Mutating a minibinder against a bacterial DUF2092 domain-containing protein

The target is a bacterial DUF2092 domain-containing protein, possibly just one domain of it.

Target sequence: MDKIARKLITPSVARITGAGLALIAGLGITQAAHADEAYAKSQLKNMSDYMSAQKNISFNYDTILEVVTKDQQRLALAGSGAVSINRPDKLHSTRSSGFADMEMLFDGKTLTLIGKGKNIYTQIEVPGTLDHLFDVLRDKYDRPLPGADLFMSNPQDQLMAGVTNIKDLGSGVIGGVECDHLAFRKKEVDWQIWIAQGERPYPCRYSVTSKKVAGGPQYSIQLSDWKSGDAVAPEDFAFNNSTNAKKIELKDLPNAEDLPSNFVRGKTK

Starting binder sequence: DSDERAKRFFRFALDNFDPDTLEQIFDFFGPFAIFFPPSEFRSAESDEERLRLLRQGFNTLLFILFGIPPSELDEEEE

The predicted pose of the binder on its target:
């Protein structure tokens, strides 16, 4: 059995004639594509099962958002930070960019958003799990967090929605970690994931390519210093306001029509 | 300094990106972007209205995150 399959697939006998050989090659191609897709799904499921089983998670991350100018220059915005998760209902995220230092805390009831540079915060009441929080951010606020599907209680179902094509690209090395490399197509985006090999199949990197924007700009997040279970440092997810930050209420923020005319204007030249 | 850099980026972004790309840049700030009602943006009937809403969102985000006064964000007088 195995010798016949190898003989039909080997490139050294490329001159095989007729519709019969095309049918055999077609069957081999169909079989290989089916096996490749099945293997890729199983690797994604292995990651999904691992991720959902971890009560405590922490990691560092680096993000790149590519943007394309009107004159077609591809530029990149960079941000980085750290994440701690205590399932099912606690999250702490930090983020730094060239413009701001930000922090997000969720204690199972209140989402606190902190602007560290100006020592300000705001709060939204979203009692529930992290799944509920992410759904509310997506559905009520139309602000899906990139990569949040990786951290939901069933990542496979979230990630696989609308997928039309799957590829196994072998592996890559990210931060010294060998990761399985999978690629997926959807109607409006293509996405890729690198999954750490071994007993802790965490996402090494996740990237999304926009198909709706000329130049195919990407968003990517790369994870490092992955920890789970008892390796995760204990954390208090409660907001204590130890810096005496000023609370900003949405009702207290003017829209642009209510802002003083000089808010949206720089100094004259 | 960070205020001047943010102001330069805001001016550059409004001049150099179309509305769809500006929306992606807006979402890059993530947590604070939830202050800007996305339903008004999705229901906008023209690119002019979409750009107006994105400019409002950027101005509010820059005020929240950086404390940049509106006068420092404005463009040319005329």
């Amino acid at each position: 059995m195995d010798k016949i399959a190898r003989k039909l697939i080997t490139p050294s006998v490329a001159r095989i004639t007729g519709a019969g050989l095309a049918l055999i090659a077609g069957l081999g191609i169909t079989q290989a594509a089916h096996a490749d897709e099945a293997y890729a799904k199983s690797q994604l499921k292995n990651m999904s099962d691992y991720m959902s089983a971890q009560k405590n998670i922490s990691f560092n991350y680096d993000t790149i958002l590519e943007v394309v100018t009107k004159d077609q220059q591809r530029l990149a915005l960079a941000g980085s930070g750290a994440v701690s998760i205590n399932r099912p209902d606690k999250l702490h995220s930090t983020r730094s960019s060239g413009f701001a230092d930000m922090e997000m805390l969720f204690d199972g009831k209140t989402l606190t958003l902190i602007g560290k540079g100006k020592n300000i915060y705001t709060q939204i009441e979203v009692p529930g799990t992290l799944d509920h929080l992410f759904d509310v951010l997506r559905d009520k606020y139309d602000r899906p967090l990139p990569g949040a599907d990786l951290f939901m209680s069933n990542p496979q179902d979230q990630l696989m929605a609308g997928v039309t094509n799957i590829k196994d690209l072998g592996s890559g090395v990210i931060g010294g970690v060998e990761c399985d490399h999978l690629a997926f197509r959807k109607k409006e985006v293509d996405w890729q994931i690198w999954i750490a090999q071994g007993e802790r199949p965490y996402p090494c990197r996740y990237s999304v390519t926009s198909k709706k924007v000329a130049g195919g700009p990407q968003y990517s997040i790369q994870l490092s210093d992955w920890k789970s279970g008892d390796a995760v440092a204990p954390e208090d997810f409660a907001f204590n306001n130890s810096t005496n930050a000023k609370k900003i209420e949405l009702k207290d923020l003017p829209n642009a029509e209510d802002l003083p005319s000089n808010f949206v204007r720089g100094k004259t030249k | 300094d960070s205020d001047e850099r943010a102001k330069r980026f805001f001016r550059f972004a409004l001049d150099n990106f179309d509305p769809d790309t500006l929306e992606q840049i807006f979402d890059f700030f993530g947590p604070f972007a939830i202050f800007f009602p996305p339903s008004e943006f999705r229901s906008a009937e023209s690119d002019e209205e979409r750009l107006r809403l994105l400019r409002q969102g950027f101005n509010t985000l820059l005020f929240i995150l950086f404390g940049i006064p509106p006068s420092e964000l404005d463009e040319e007088e005329e």

All structures and binding effects described here are computed, not measured.

1. Q: The first template is the starting binder, whose F32 lies against target M102, L113, I114 and G115. What does F32S do? A: The mutation is predicted to be tolerated, and the template stays. Serine only grazes target M102 and L113, but the binder shifts and its T60 meets target L253, which may compensate.

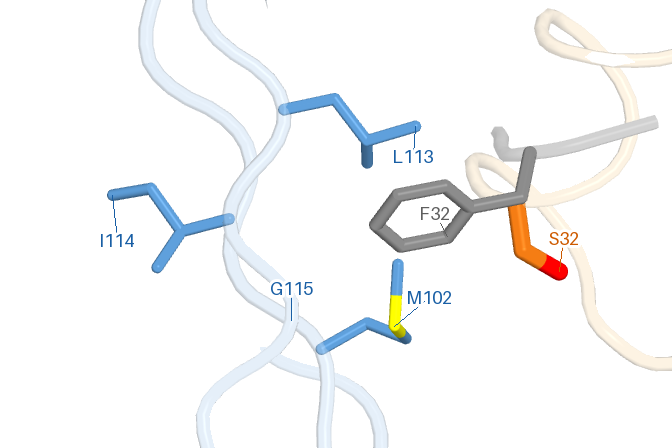
F32S, with the old side chain in gray, the new one in orange, and target M102, L113, I114 and G115 in blue. Each close-up shows one of several predicted models, with close polar atoms joined by dashes; the text counts only contacts that most of the models share.

2. Q: What if F32D puts a negative charge on that same helix 3 site? A: This too is predicted to be tolerated, without displacing the template. The binder moves and aspartate rests on target M102, suggesting that the ring is dispensable here.

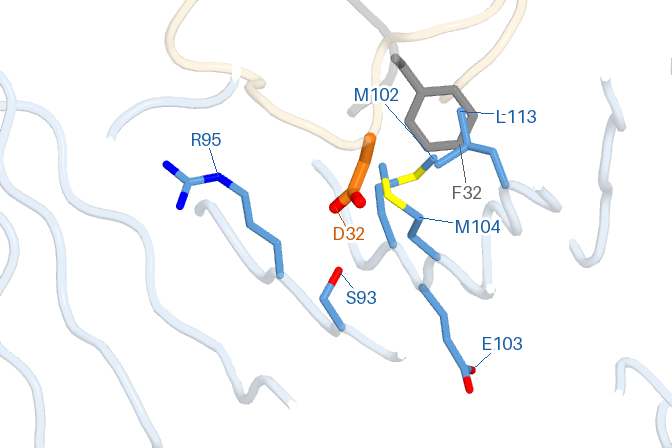
F32D near target R95, M102, M104 and L113, with the old binder overlaid on the new pose.

3. Q: Binder S2 has no steady partner, while P38 touches target Y141 and D142. How do S2K and P38R fare together? A: The pair is predicted to be advantageous, and this variant becomes the template. In a shifted pose, K2 forms a salt bridge with target D101, and R38 hydrogen-bonds to the backbone of target D142. Positive charges plausibly suit these acidic spots, though neither mutation can be credited alone.

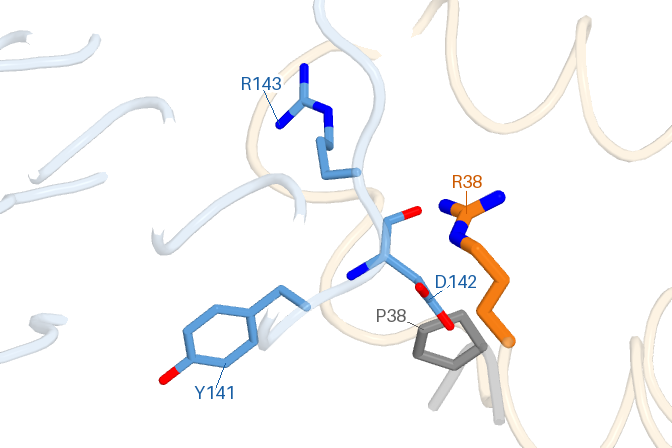
P38R beside target Y141, D142 and R143.

4. Q: In helix 1, binder F9 contacts target L77 and F99. What happens with F9L? A: The prediction is strongly damaging. Leucine reaches only F99 and the binder shifts, so spanning both hydrophobic residues probably takes the larger ring.

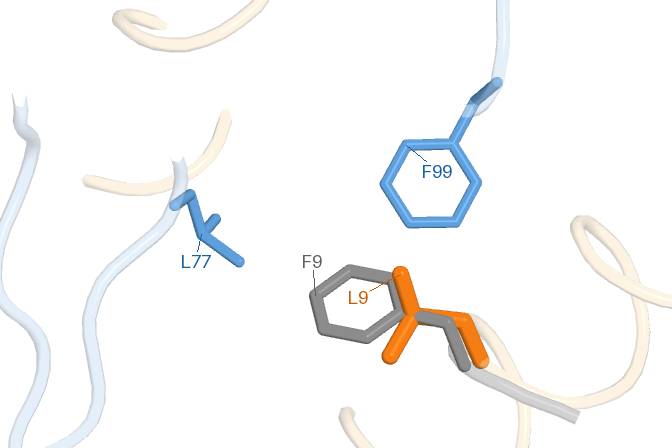
F9L with target L77 and F99.

5. Q: In helix 2, binder F28 nestles among target L65, L77, A78 and S97, and F29 touches target F99. What about F28L with F29M? A: Together they are predicted to be very damaging. M29 still meets target F99, but L28 keeps only target L65 and loses a backbone hydrogen bond to target R95. Position 28 is the likelier cause, though it is not tested alone.

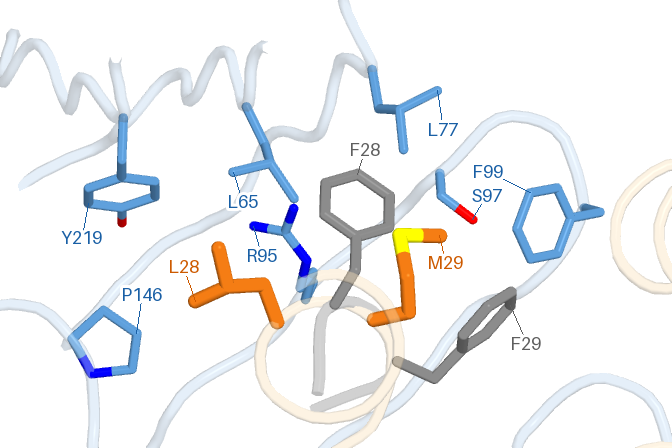
F28L and F29M among target L65, L77, R95, S97 and F99.

6. Q: Binder F32 covers the target strands around M102 and L113, and F35 touches target L250. How does F32H with F35I compare? A: This variant is predicted to be severely damaging. Histidine keeps both those partners and hydrogen-bonds to the backbone of target I114, while isoleucine scarcely reaches L250. Since position 32 accepts serine and aspartate, suspicion falls on F35I.

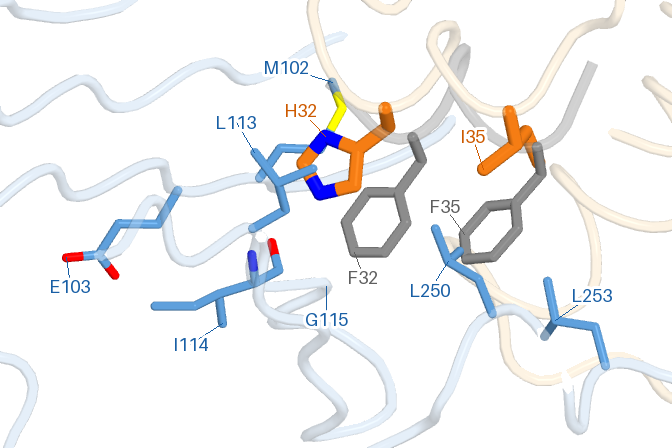
F32H and F35I with target M102, L113, I114 and L250.

7. Q: Binder D18, in a loop, brushes target K70, and T21 sits on target V67. What do D18P and T21Q do? A: They are predicted to be advantageous, and both join the template. Proline rests against target K70, while glutamine lies on target V68 and hydrogen-bonds to its backbone. A stiffer loop, a longer reach to the target strand, or both could explain it.

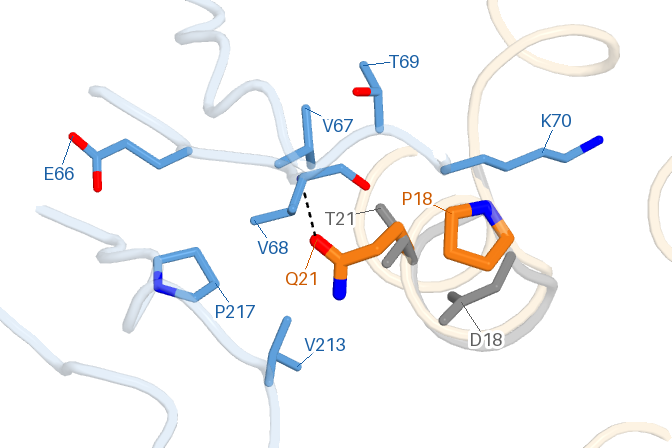
D18P and T21Q along target V67, V68, T69 and K70.

8. Q: Binder N16 shares a backbone hydrogen bond with target K70, and I64 in helix 5 contacts target I120 and L253. What follows from N16V with I64G? A: The combination is predicted to be damaging. Valine keeps the bond and adds contact with target T69, but glycine barely reaches I120. Lost hydrophobic contact or a less stable helix may be responsible.

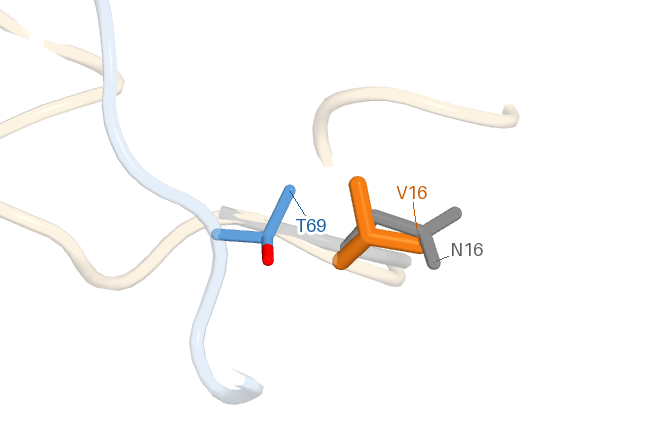
N16V next to target T69.

9. Q: Binder F17 lies across target V67, V68 and T69, while T60 contacts target L253 and P254 and hydrogen-bonds to N255. How do F17L and T60D fare? A: A strongly damaging effect is predicted. The binder shifts, leucine loses V68, and aspartate keeps only L253. Either the smaller hydrophobic surface or the missing hydrogen bonds could account for it.

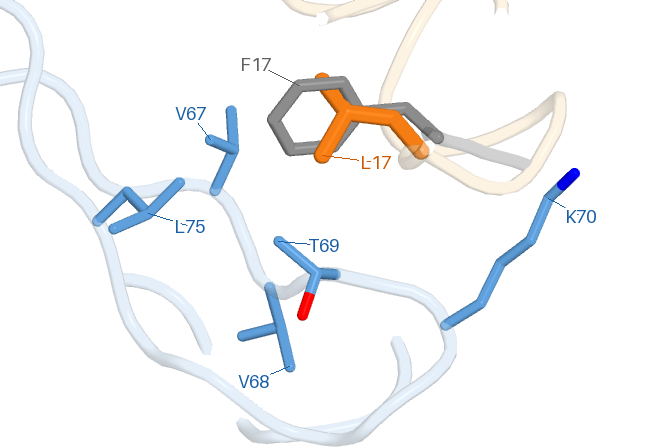
F17L with target V67, V68, T69, K70 and L75.

10. Q: What if N16M and F17G alter that same stretch facing target V67 through K70? A: They are predicted to be highly damaging. Methionine keeps the backbone bond and touches target V67, but glycine gives up the ring's contacts. In the shifted pose, binder P18 and Q21 also lose their usual partners, hinting that F17 positions the whole loop.

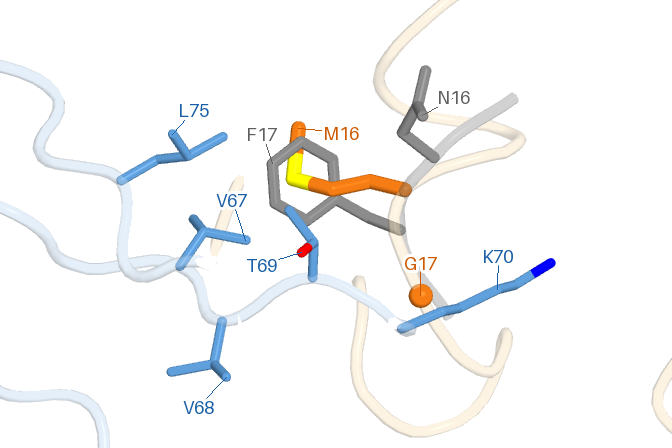
N16M and F17G near target V67, V68, T69, K70 and L75.

11. Q: Binder F32 still rests on target M102, L113, I114 and G115. What does F32R do? A: Arginine is predicted to be very damaging. It leaves that patch to hydrogen-bond with the backbone of target D142, and the displaced binder loses its salt bridge from K2 to target D101. Serine and aspartate are tolerated on an earlier template, so arginine's length or positive charge seems a likelier cause than ring loss.

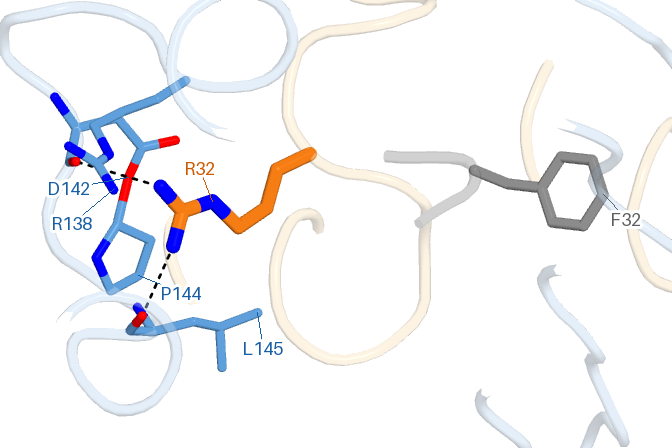
F32R near target R138, D142, P144 and L145, with the old binder overlaid on the new pose.

12. Q: Binder Q21 both leans on target V68 and hydrogen-bonds to its backbone. How does Q21S compare? A: It comes out as severely damaging in the prediction. Serine keeps the hydrogen bond but loses the packing, which suggests that glutamine's length matters beyond its polar tip.

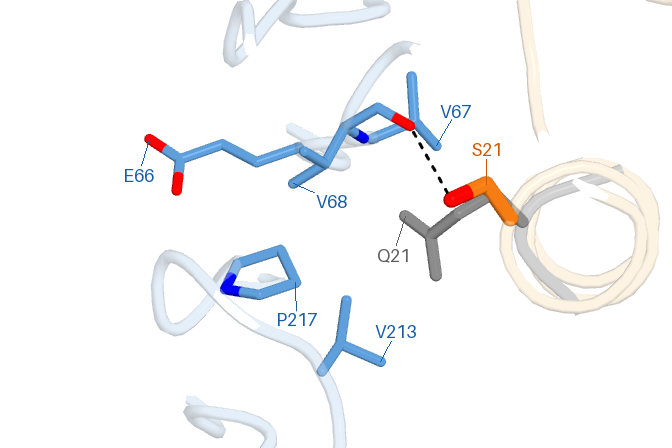
Q21S with target E66, V67, V68, V213 and P217.

13. Q: Back at binder F9, against target L77 and F99, what about F9I? A: This mutation is predicted to be strongly damaging. No reliable bound arrangement emerges, so its contacts cannot be read. Alongside F9L, it suggests that hydrophobicity alone cannot replace the ring.

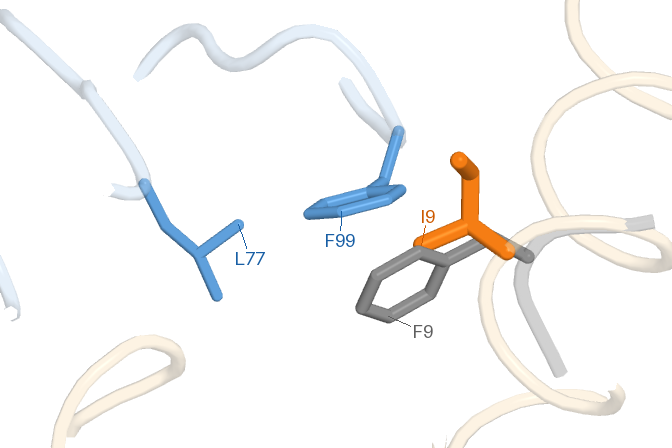
F9I with target L77 and F99.

14. Q: Binder F12 sits on target L75, and F36 skims target N255, L259 and F263. What happens with F12Y and F36I? A: The prediction for the pair is damaging. Tyrosine only grazes target T69 and L75, perhaps because its hydroxyl fits poorly. Backbone hydrogen bonds to target R143 also move from binder D27 and G30 to A33 and I36, leaving the cause uncertain.

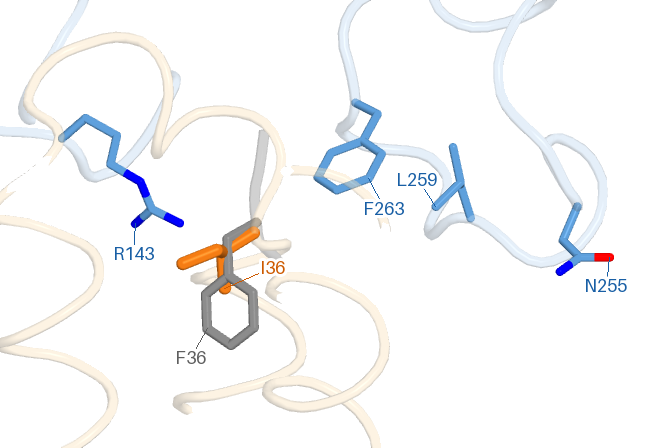
F36I near target R143, N255, L259 and F263.

15. Q: In helix 1, binder D3 forms a salt bridge with target K118. What does D3A do? A: It is predicted to be advantageous and enters the template. Alanine has no steady partner, but neighboring K2 now lies on target G98 and A100 and hydrogen-bonds to the backbone of target S97. Removing the acid may free the lysine to settle there.

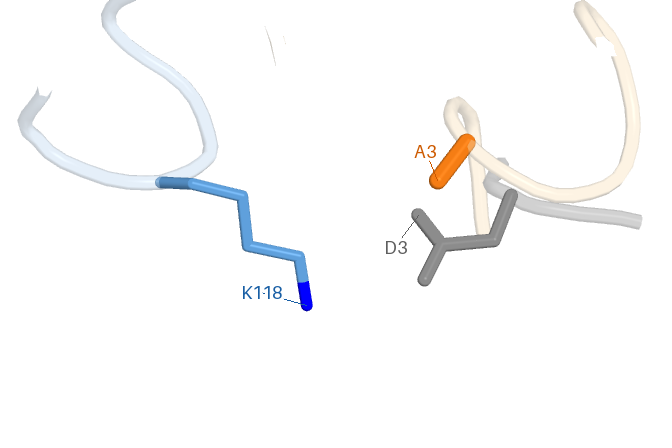
D3A beside target K118.

16. Q: Binder A6 lightly touches target F99. How does A6H fare? A: The change is predicted to be highly damaging. Histidine presses on F99 and hydrogen-bonds to the backbone of target G98, while binder K2 loses its hold on target S97, G98 and F99. The larger side chain probably crowds out the lysine.

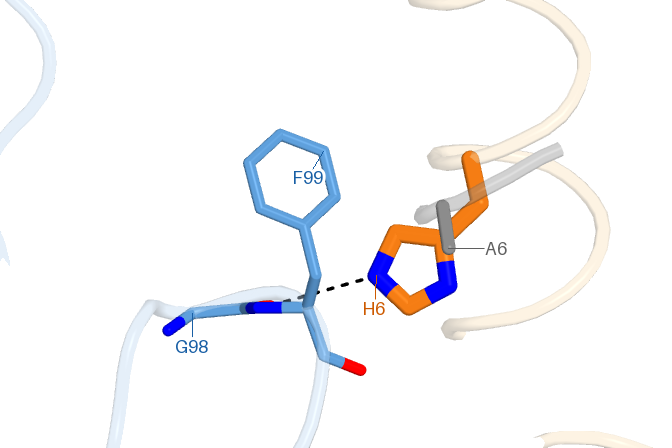
A6H with target G98 and F99.

17. Q: Binder N16 bonds through its backbone to target K70, and F35 now sits among target L113, T122, I124, L250, L253 and F263. What about N16D with F35Y? A: This variant is predicted to be very damaging. Aspartate preserves the backbone bond, but tyrosine keeps only L250 and F263. The largely hydrophobic pocket may disfavor a hydroxyl, although N16D could contribute.

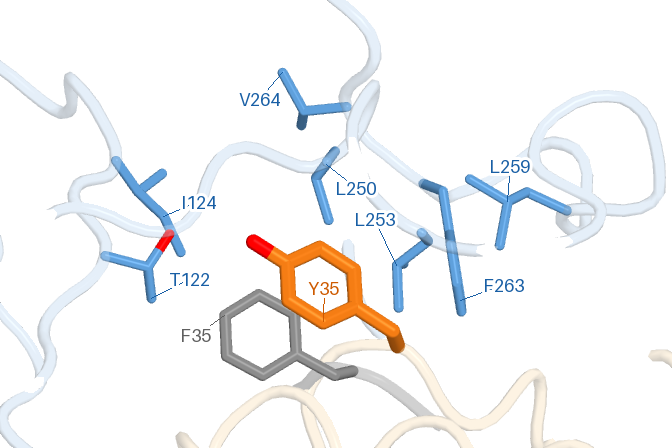
F35Y among target T122, I124, L250, L253 and F263.

The best design is the variant from step 15, carrying S2K, D3A, D18P, T21Q and P38R. Together these mutations are predicted to be strongly advantageous over the start, with a confidently modelled interface.

Final binder sequence: DKAERAKRFFRFALDNFPPDQLEQIFDFFGPFAIFFPRSEFRSAESDEERLRLLRQGFNTLLFILFGIPPSELDEEEE

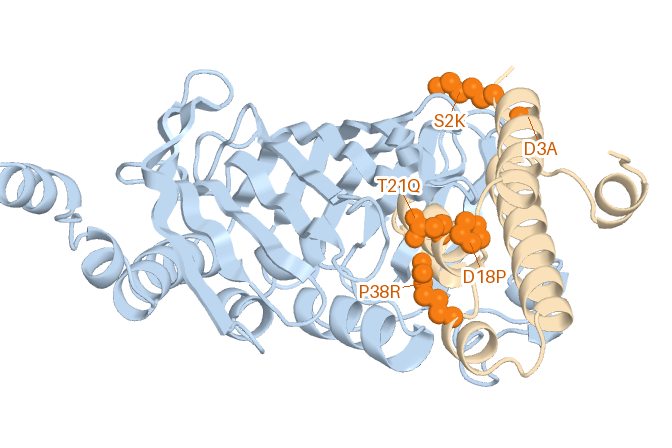
The final complex, with the target in pale blue, the binder in pale orange, and side chains that differ from the start as orange spheres.

The predictions favor a binder that lays phenylalanines on the target's hydrophobic patches: F9 on target L77 and F99, F17 along target V67 to T69, F28 by target L65 and L77, and F35 in the pocket around target L250. The evidence is cleanest for F9, since the others change only in pairs. Paired mutations also support keeping binder F12, T60 and I64.

Around that core, they favor positive side chains at binder positions 2 and 38, near target D101 and D142, with small residues at 3 and 6 that appear to leave K2 room. Proline at 18 and glutamine at 21 suit the target stretch from V68 to K70. They argue against shrinking the key rings, shortening Q21 to serine, and probably adding a hydroxyl to F35. Binder position 32 can take a small polar residue, at least in the starting design, but arginine is best avoided there.